Shaping a nanobody against a Myb-like domain

A tryptophan on a helix is the landmark of this site on a Myb-like domain-containing protein from Pentapetalae. The site also includes hydrophobic helix residues, several positive charges, a polar loop and a tail with two leucines.

Target sequence: MTKVWFSTYPAIPQLRRKKLPWTREEEEKLKEGFQMYSSLNEKSIPWKNILDYGESVFQKGRTPMDLKDKWRNICKGSLKL

Starting nanobody: QVQLVESGGGSVQPGESLRLSCQASGRDSDVIYMAWYRQAPGKQRELVARIDAFGSTTYGDSAWGRFTISRDNTRNTVYLQMTSLNVEDTAVYYCNGRFLGPGPDSRVYDYWGRGTQVTVSS

Co-folded model of the target and the binder:
């Protein structure tokens, strides 16, 4: 979907490959969705289901990979191997 | 590959306390959660306590107000502080961990320790 950009509020000048900063509300929704869905599949984390769960909160243009990357960043201060 | 090693089990009298430890080691894995399970003779393995990557905790019915799970990230260690122990707490206690692998496929892995015996008897 390279030619379609969602209108964000607030209006931030966009670079086509830059990600918008994560808000606290998005981070909390990610954590909530992760807890709800992380055990749904024994072999993998269903990032798409988590994205859909929080669609009203996640900024448009977030992808499953964006959620995975953010989750890893949030977890850097937790038990790390 | 992740390894989980439990310690701190032993024999105690009713009313006493024990602290179990589970040290995680390995490479290239992010913790999803760590948990303690227990299995008494003739019973099914049951959840005792779980702590996720965000520090959120969940307790099984057997732990009501007596047990506390906690985490020390500097030592890659999760603890189970058990107080007011009774004979019904006699079991093998297992550390369990669920980890997100390093690959792009979001694959997860479950690991179990070998268990540590807790015996409560007068």
């Amino acid at each position: 979907m390279t030619k379609v950009w969602f209108s964000t509020y607030p209006a931030i000048p966009q670079l086509r490959r830059k990600k918008l900063p994560w808000t606290r509300e998005e981070e909390e929704k990610l954590k909530e969705g992760f807890q709800m869905y992380s055990s749904l599949n024994e072999k993998s984390i269903p990032w798409k289901n988590i994205l859909d769960y929080g669609e009203s909160v996640f900024q448009k243009g977030r992808t499953p990979m964006d959620l995975k990357d953010k989750w890893r960043n949030i977890c850097k201060g937790s038990l790390k191997l | 590959q992740v390894q989980l090693v439990e310690s701190g089990g032993g024999s105690v009298q009713p009313g006493e306390s024990l602290r179990l430890s589970c040290q995680a080691s390995g490479r290239d894995s992010d913790v999803i959660y760590m948990a303690w399970y227990r299995q008494a003779p003739g019973k099914q393995r049951e959840l005792v306590a779980r702590i996720d990557a965000f520090g959120s905790t969940t307790y099984g019915d057997s732990a009501w107000g007596r047990f506390t799970i906690s985490r020390d990230n500097t030592r890659n260690t999760v603890y189970l502080q058990m107080t007011s122990l009774n004979v019904e707490d006699t079991a093998v206690y297992y550390c369990n961990g669920r980890f997100l692998g390093p690959g792009p496929d979001s694959r997860v892995y479950d690991y179990w320790g070998r268990g540590t015996q807790v015996t409560v008897s007068s």

All structures and binding outcomes here are computed, with no affinity measurement behind them. Numbering runs sequentially along each chain and follows no antibody scheme. In the starting model, all three binder loops (CDR1, CDR2 and CDR3) meet that tryptophan, target Trp71. Each candidate is made from, and compared with, the parent sequence, meaning the best design so far.

1. Problem: What does Tyr33Phe in the binder's CDR1 do? Solution: Predicted binding is essentially unchanged, and the parent sequence stays. The tyrosine only grazes target Ser39, and phenylalanine makes no lasting target contact, while binder Phe54 loses its contact with target Cys75. The tyrosine's hydroxyl appears to contribute little.

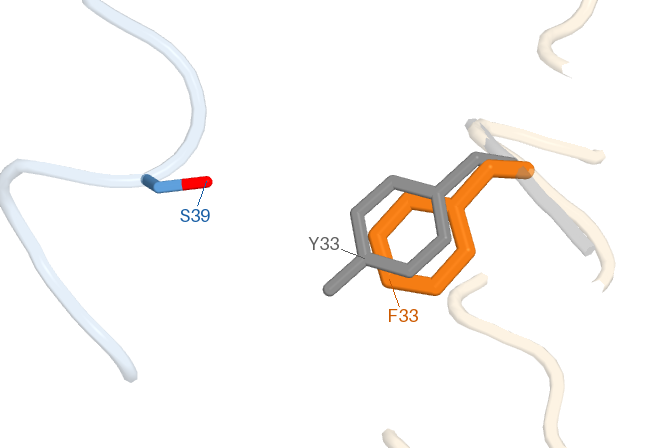
Tyr33Phe is shown near target Ser39, with the old side chain in gray, the new one in orange and the target residue in blue. In every panel, a dashed line is a polar contact in that particular model; the text follows the consensus of the predictions, so the two can differ.

2. Problem: How do Ser29Phe and Val31Phe in CDR1, Ala53Ser in CDR2 and Pro102Gly in CDR3 fare together? Solution: This candidate is predicted to bind more tightly and becomes the parent sequence. Where serine merely brushed target Leu81, Phe29 lies against it and forms a backbone hydrogen bond with it. Phe31 keeps valine's contact with target Leu79. Ser53 adds a hydroxyl that hydrogen-bonds to target Trp71, and Gly102 gives up a faint contact with target Arg72. Elsewhere, binder Tyr33, Asp52 and Phe54 gain contacts with target Ser39, Phe34 and Leu30 respectively, while some other packing is lost. A better grip on the tail and the bond to Trp71 may explain the gain, but no substitution is isolated.

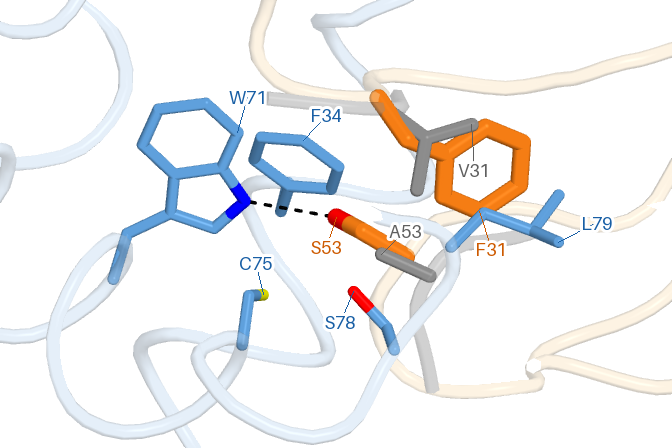
Ala53Ser and Val31Phe are shown with target Phe34, Trp71, Cys75, Ser78 and Leu79.

3. Problem: What follows from Thr57Val in CDR2? Solution: The candidate is predicted to bind about as tightly as the parent sequence, which is retained. Both residues hydrogen-bond to target Gln35 through their backbone, which probably explains why trading a side-chain hydroxyl for a methyl matters little.

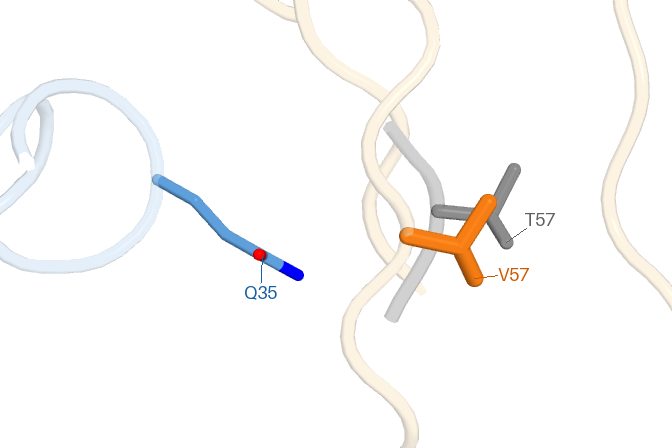
Thr57Val is shown beside target Gln35.

4. Problem: What happens with Phe54Leu, Ser56Thr and Thr58Ser in CDR2, plus Leu100Phe in CDR3? Solution: Much weaker binding is predicted, so the set is dropped. In the parent sequence, Phe54 nestles among target Leu30, Lys31, Phe34, Trp71 and Ile74. Binder Ser56 and, faintly, Thr58 touch target Gln35, while Leu100 rests on Trp71. Leucine may fill the Phe54 pocket less well than a ring, but the candidate cannot be placed reliably on the target, leaving the cause open.

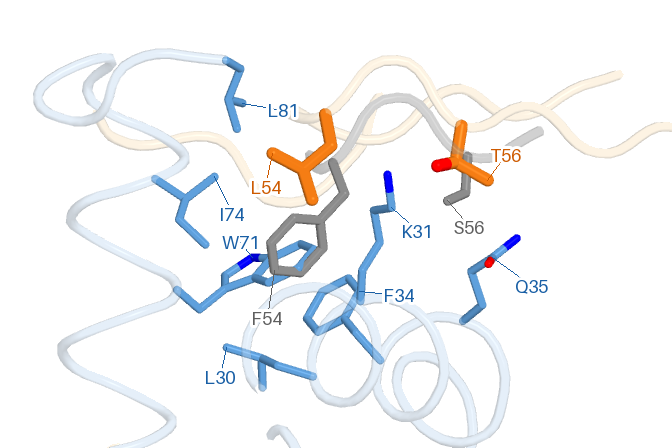
Phe54Leu and Ser56Thr appear with target residues including Phe34, Gln35 and Trp71.

5. Problem: How does the binder respond to Phe31His in CDR1, Ser56Lys in CDR2, and Phe99Ile and Arg107Ser in CDR3? Solution: It is predicted to bind far more weakly, and the parent sequence stands. Phe31 and Phe99 had covered target Leu79 and Leu81, and Ser56 had touched Gln35. The new contacts are uncertain. Removing Arg107 should ease repulsion from target Lys43, but poorer hydrophobic cover for the tail, or a new lysine facing a basic target, could outweigh that.

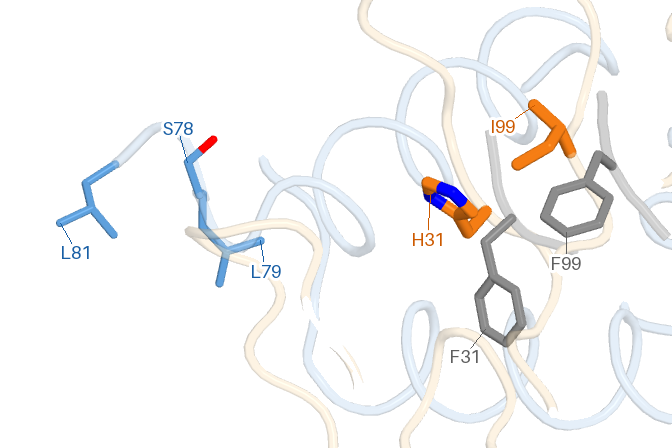
Phe31His and Phe99Ile are shown with target Ser78, Leu79 and Leu81.

6. Problem: What is the effect of Gly26Leu in CDR1? Solution: This candidate is predicted to bind more weakly and is set aside. Glycine lightly touches target Leu81, whereas leucine finds no steady partner. Binder Val2 and Ala24 lose their packing against Leu81, and Asp28 loses its backbone hydrogen bond to it, although Asp30 and Val108 gain contacts with target Arg72 and Ile45. Glycine may permit a loop shape that accommodates the tail.

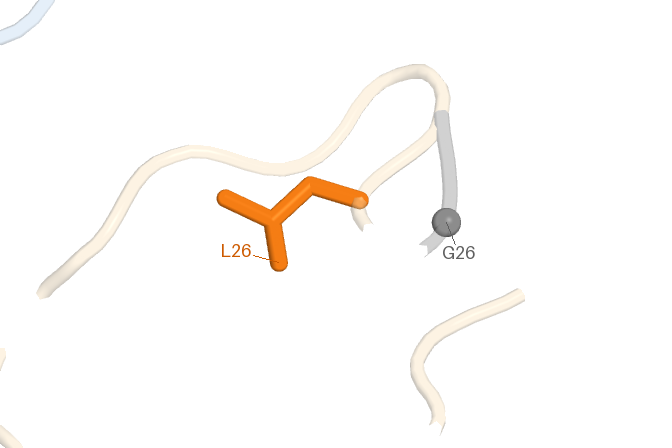
Gly26Leu is shown with the old binder laid onto the new pose and no target residue near enough to draw.

7. Problem: What comes of Arg50Gly, Asp52Leu and Ser53Asp in CDR2 with Leu100Val in CDR3? Solution: The prediction is for much weaker binding, and none is kept. Previously, Arg50 skimmed target Ser39, Asp52 lay against Phe34, and both Ser53 and Leu100 engaged Trp71. No dependable model of the new complex emerges. Burying a charge at position 53 could be costly, though the other substitutions may matter as much.

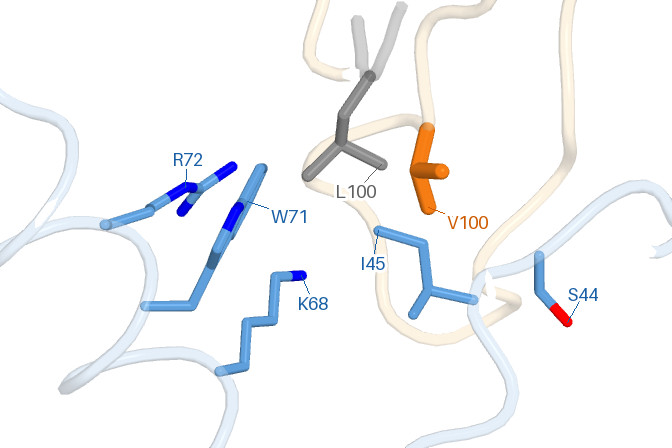
Leu100Val, laid onto the earlier design's pose, is shown with target Ser44, Ile45, Lys68, Trp71 and Arg72.

8. Problem: What does Ser53Met in CDR2 do alone? Solution: The binder is predicted to hold more weakly, so serine stays. Methionine lacks the hydroxyl that hydrogen-bonds to target Trp71 and is considerably longer. Its placement is unresolved, but the lost bond and crowding are both plausible causes.

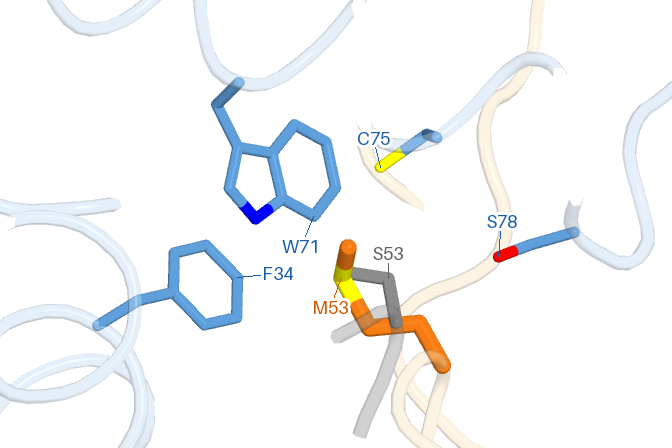
Ser53Met is shown with target Phe34, Trp71, Cys75 and Ser78.

9. Problem: How does Tyr33Phe in CDR1 combine with Leu100Glu in CDR3? Solution: Tighter binding is predicted, and both enter the parent sequence. Glu100 keeps leucine's contact with target Trp71 and adds salt bridges to target Lys68 and Arg72. Position 33 touches target Ser39 with either ring, and binder Thr58 gains a hydrogen bond to target Gln35. Since Tyr33Phe alone was neutral, albeit in an earlier background, pairing a carboxylate with the basic helix is the likelier explanation.

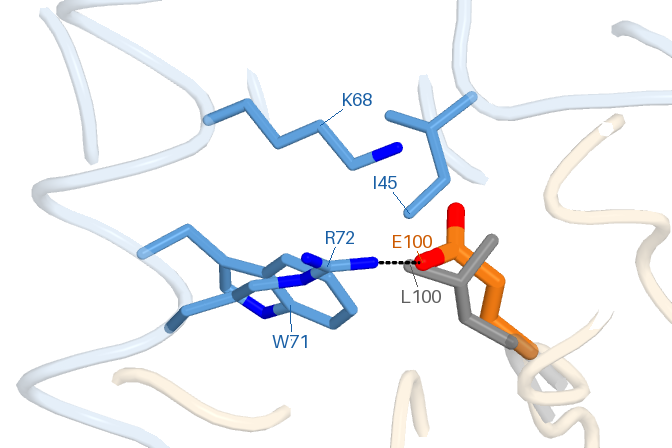
Leu100Glu is shown with target Ile45, Lys68, Trp71 and Arg72.

10. Problem: What results from Phe29Leu and Phe31Leu in CDR1, Phe54Pro in CDR2 and Phe99Leu in CDR3? Solution: The candidate is predicted to bind far more weakly and is discarded. It removes the rings that met target Leu79, Leu81 and the pocket around Phe34 and Trp71, and its own contacts cannot be trusted. Smaller side chains probably bury less surface, and proline may also distort CDR2.

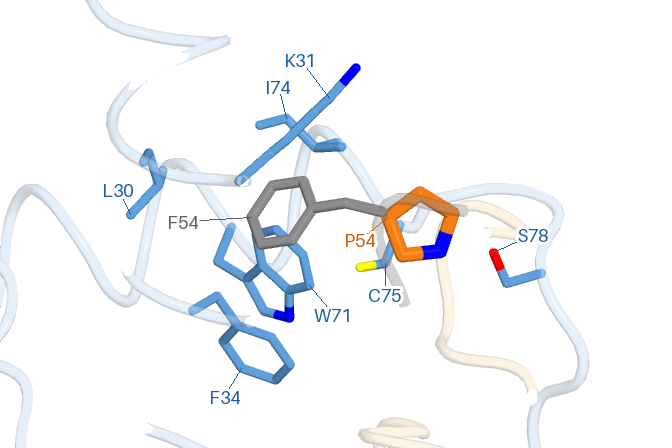
Phe54Pro appears among target residues including Leu30, Phe34, Trp71 and Ile74.

11. Problem: How does Ile32Tyr in CDR1 fare? Solution: Predicted binding is much weaker, and isoleucine remains. Ile32 fits against target Phe34, Ile45 and Trp71, a hydrophobic cluster suited to a compact, branched side chain. Tyrosine may be too bulky or too polar there, though no convincing bound arrangement is available to confirm either.

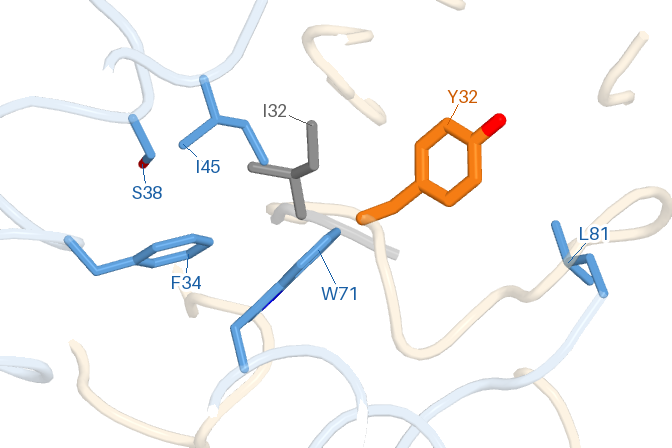
Ile32Tyr, laid onto the earlier design's pose, appears with target residues including Phe34, Ile45 and Trp71.

12. Problem: What do Phe29Leu, Phe31Val and Phe33Tyr in CDR1 do alongside Glu100Ala in CDR3? Solution: This binder is predicted to bind much more weakly, leaving the parent sequence in place. Leu29 only grazes target Leu81 and loses the backbone hydrogen bond. Ala100 still touches target Trp71 but cannot form the salt bridges to Lys68 and Arg72. Val31 and Tyr33 preserve the contacts with target Leu79 and Ser39, so suspicion falls mainly on positions 29 and 100.

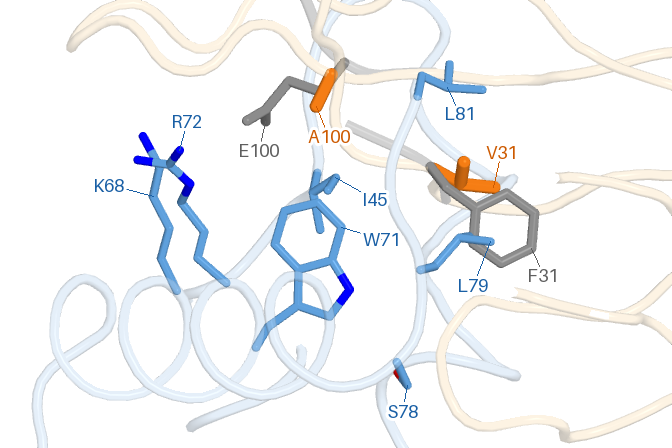
Glu100Ala and Phe31Val appear with target residues including Lys68, Trp71, Arg72 and Leu79.

13. Problem: What happens with Gly26Pro and Asp28Gly in CDR1, Phe54Tyr in CDR2 and Phe99Met in CDR3? Solution: Far weaker binding is expected, and the set is not carried forward. Gly26, Asp28 and Phe99 had all met target Leu81, through a light touch, a backbone hydrogen bond and packing respectively, while Phe54 occupied the helical pocket. The new geometry is uncertain, but both the tail grip and the pocket could be disturbed.

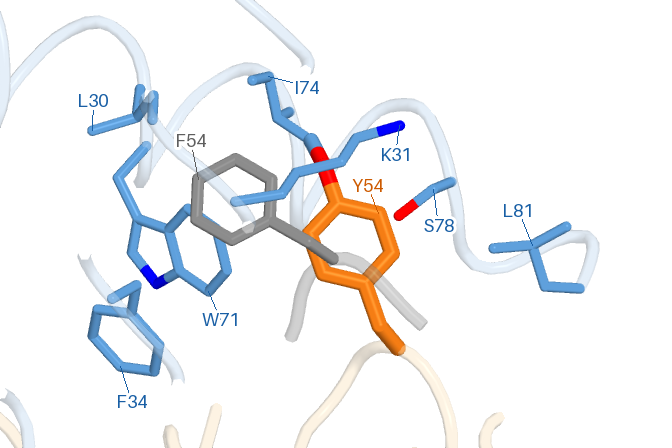
Phe54Tyr appears with target residues including Leu30, Phe34, Trp71 and Ile74.

14. Problem: What is the effect of Gly101Ser in CDR3? Solution: The candidate is predicted to bind more tightly and takes over as the parent sequence. Neither residue holds a steady contact with the target, and binder Glu100 loses its packing against target Trp71. The contacts do not explain this gain.

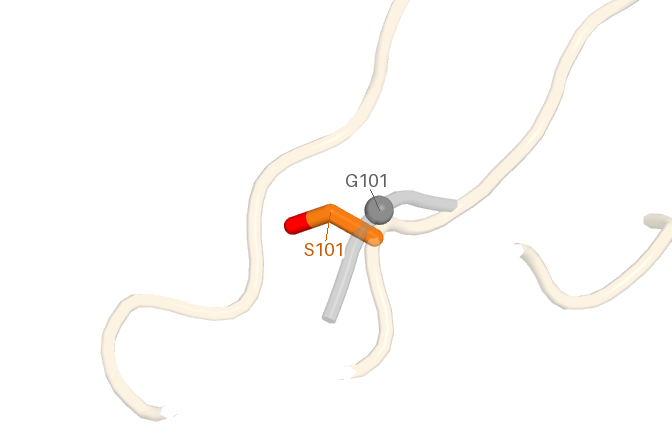
Gly101Ser is shown with no target residue close enough to draw.

15. Problem: What does Phe54Tyr in CDR2 do by itself? Solution: The binder is predicted to bind far more weakly, so phenylalanine is kept. Its ring contacts target Leu30, Lys31, Phe34, Trp71, Ile74 and Cys75, whereas the tyrosine version has no reliable placement. Only a hydroxyl separates the two, suggesting that this largely nonpolar pocket lacks either room or a hydrogen-bond partner for it.

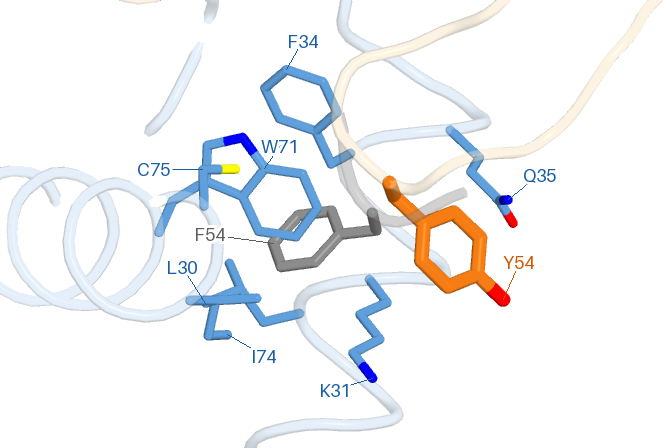
Phe54Tyr is shown with target Leu30, Lys31, Phe34, Gln35, Trp71, Ile74 and Cys75.

16. Problem: How do Asp52Ile and Phe54Val in CDR2 fare with Phe99Tyr and Val108Ile in CDR3? Solution: Modelled binding is much weaker, and all four are dropped. Beforehand, Asp52 touched target Phe34, Phe54 filled the pocket, Phe99 met Leu81, and Val108 lay along Lys43 and Ser44 with a backbone hydrogen bond to Lys43. Valine probably underfills the pocket, but the new contacts are unknown and the effects cannot be separated.

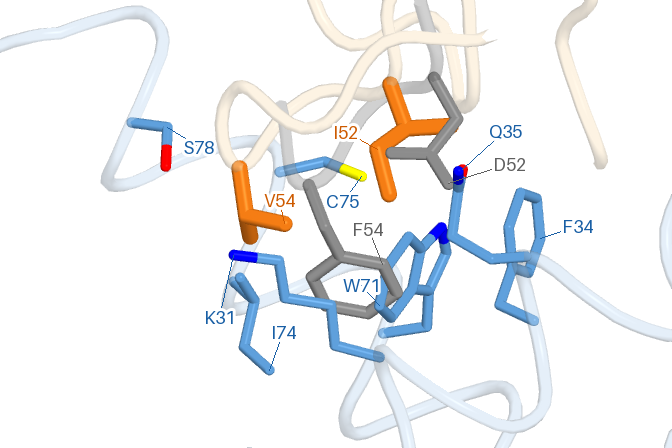
Phe54Val and Asp52Ile appear with target residues including Lys31, Phe34, Gln35 and Trp71.

17. Problem: What follows from Asp52Leu and Ser53Thr in CDR2? Solution: This candidate is predicted to bind far more weakly, and the parent sequence is unchanged. Asp52 had rested against target Phe34 and Ser53 had hydrogen-bonded to Trp71, but their replacements cannot be positioned with confidence. Threonine retains a hydroxyl, so its extra methyl, the switch from aspartate to leucine, or both may be responsible.

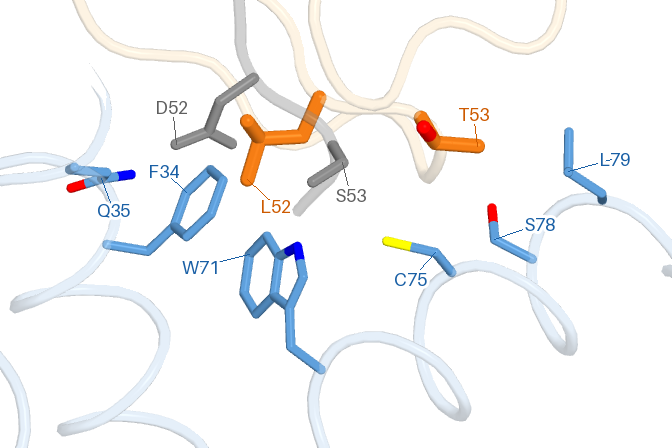
Ser53Thr and Asp52Leu appear with target residues including Phe34, Trp71 and Cys75.

The best design overall is candidate 14, which carries Ser29Phe, Val31Phe, Tyr33Phe, Ala53Ser, Leu100Glu, Gly101Ser and Pro102Gly. It is predicted to bind far more tightly than the starting nanobody, with moderate confidence in the modelled interface.

Final sequence: QVQLVESGGGSVQPGESLRLSCQASGRDFDFIFMAWYRQAPGKQRELVARIDSFGSTTYGDSAWGRFTISRDNTRNTVYLQMTSLNVEDTAVYYCNGRFESGGPDSRVYDYWGRGTQVTVSS

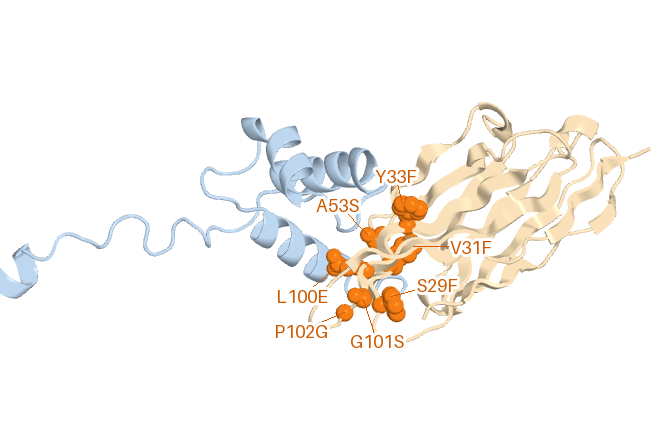
The whole final complex is shown with the target in pale blue, the binder in pale orange and side chains that differ from the start as orange spheres.

At the core of the site, the predictions favor phenylalanine at binder position 54 and isoleucine at 32, both against target Phe34 and Trp71, with a small serine at 53 hydrogen-bonding to Trp71. They also favor phenylalanines at binder positions 29, 31 and 99 around target Leu79 and Leu81, and glutamate at 100, which pairs with target Lys68 in the final model, although that evidence comes from combined substitutions. Backbone hydrogen bonds from binder Asp28 and Phe29 to target Leu81, and from Val108 to target Lys43, secure the edges. Serine is preferred to glycine at 101 for reasons the contacts leave unclear.

The predictions argue against tyrosine at binder position 32 or 54, methionine at 53 and leucine at 26, and against replacing several of the interface phenylalanines at once.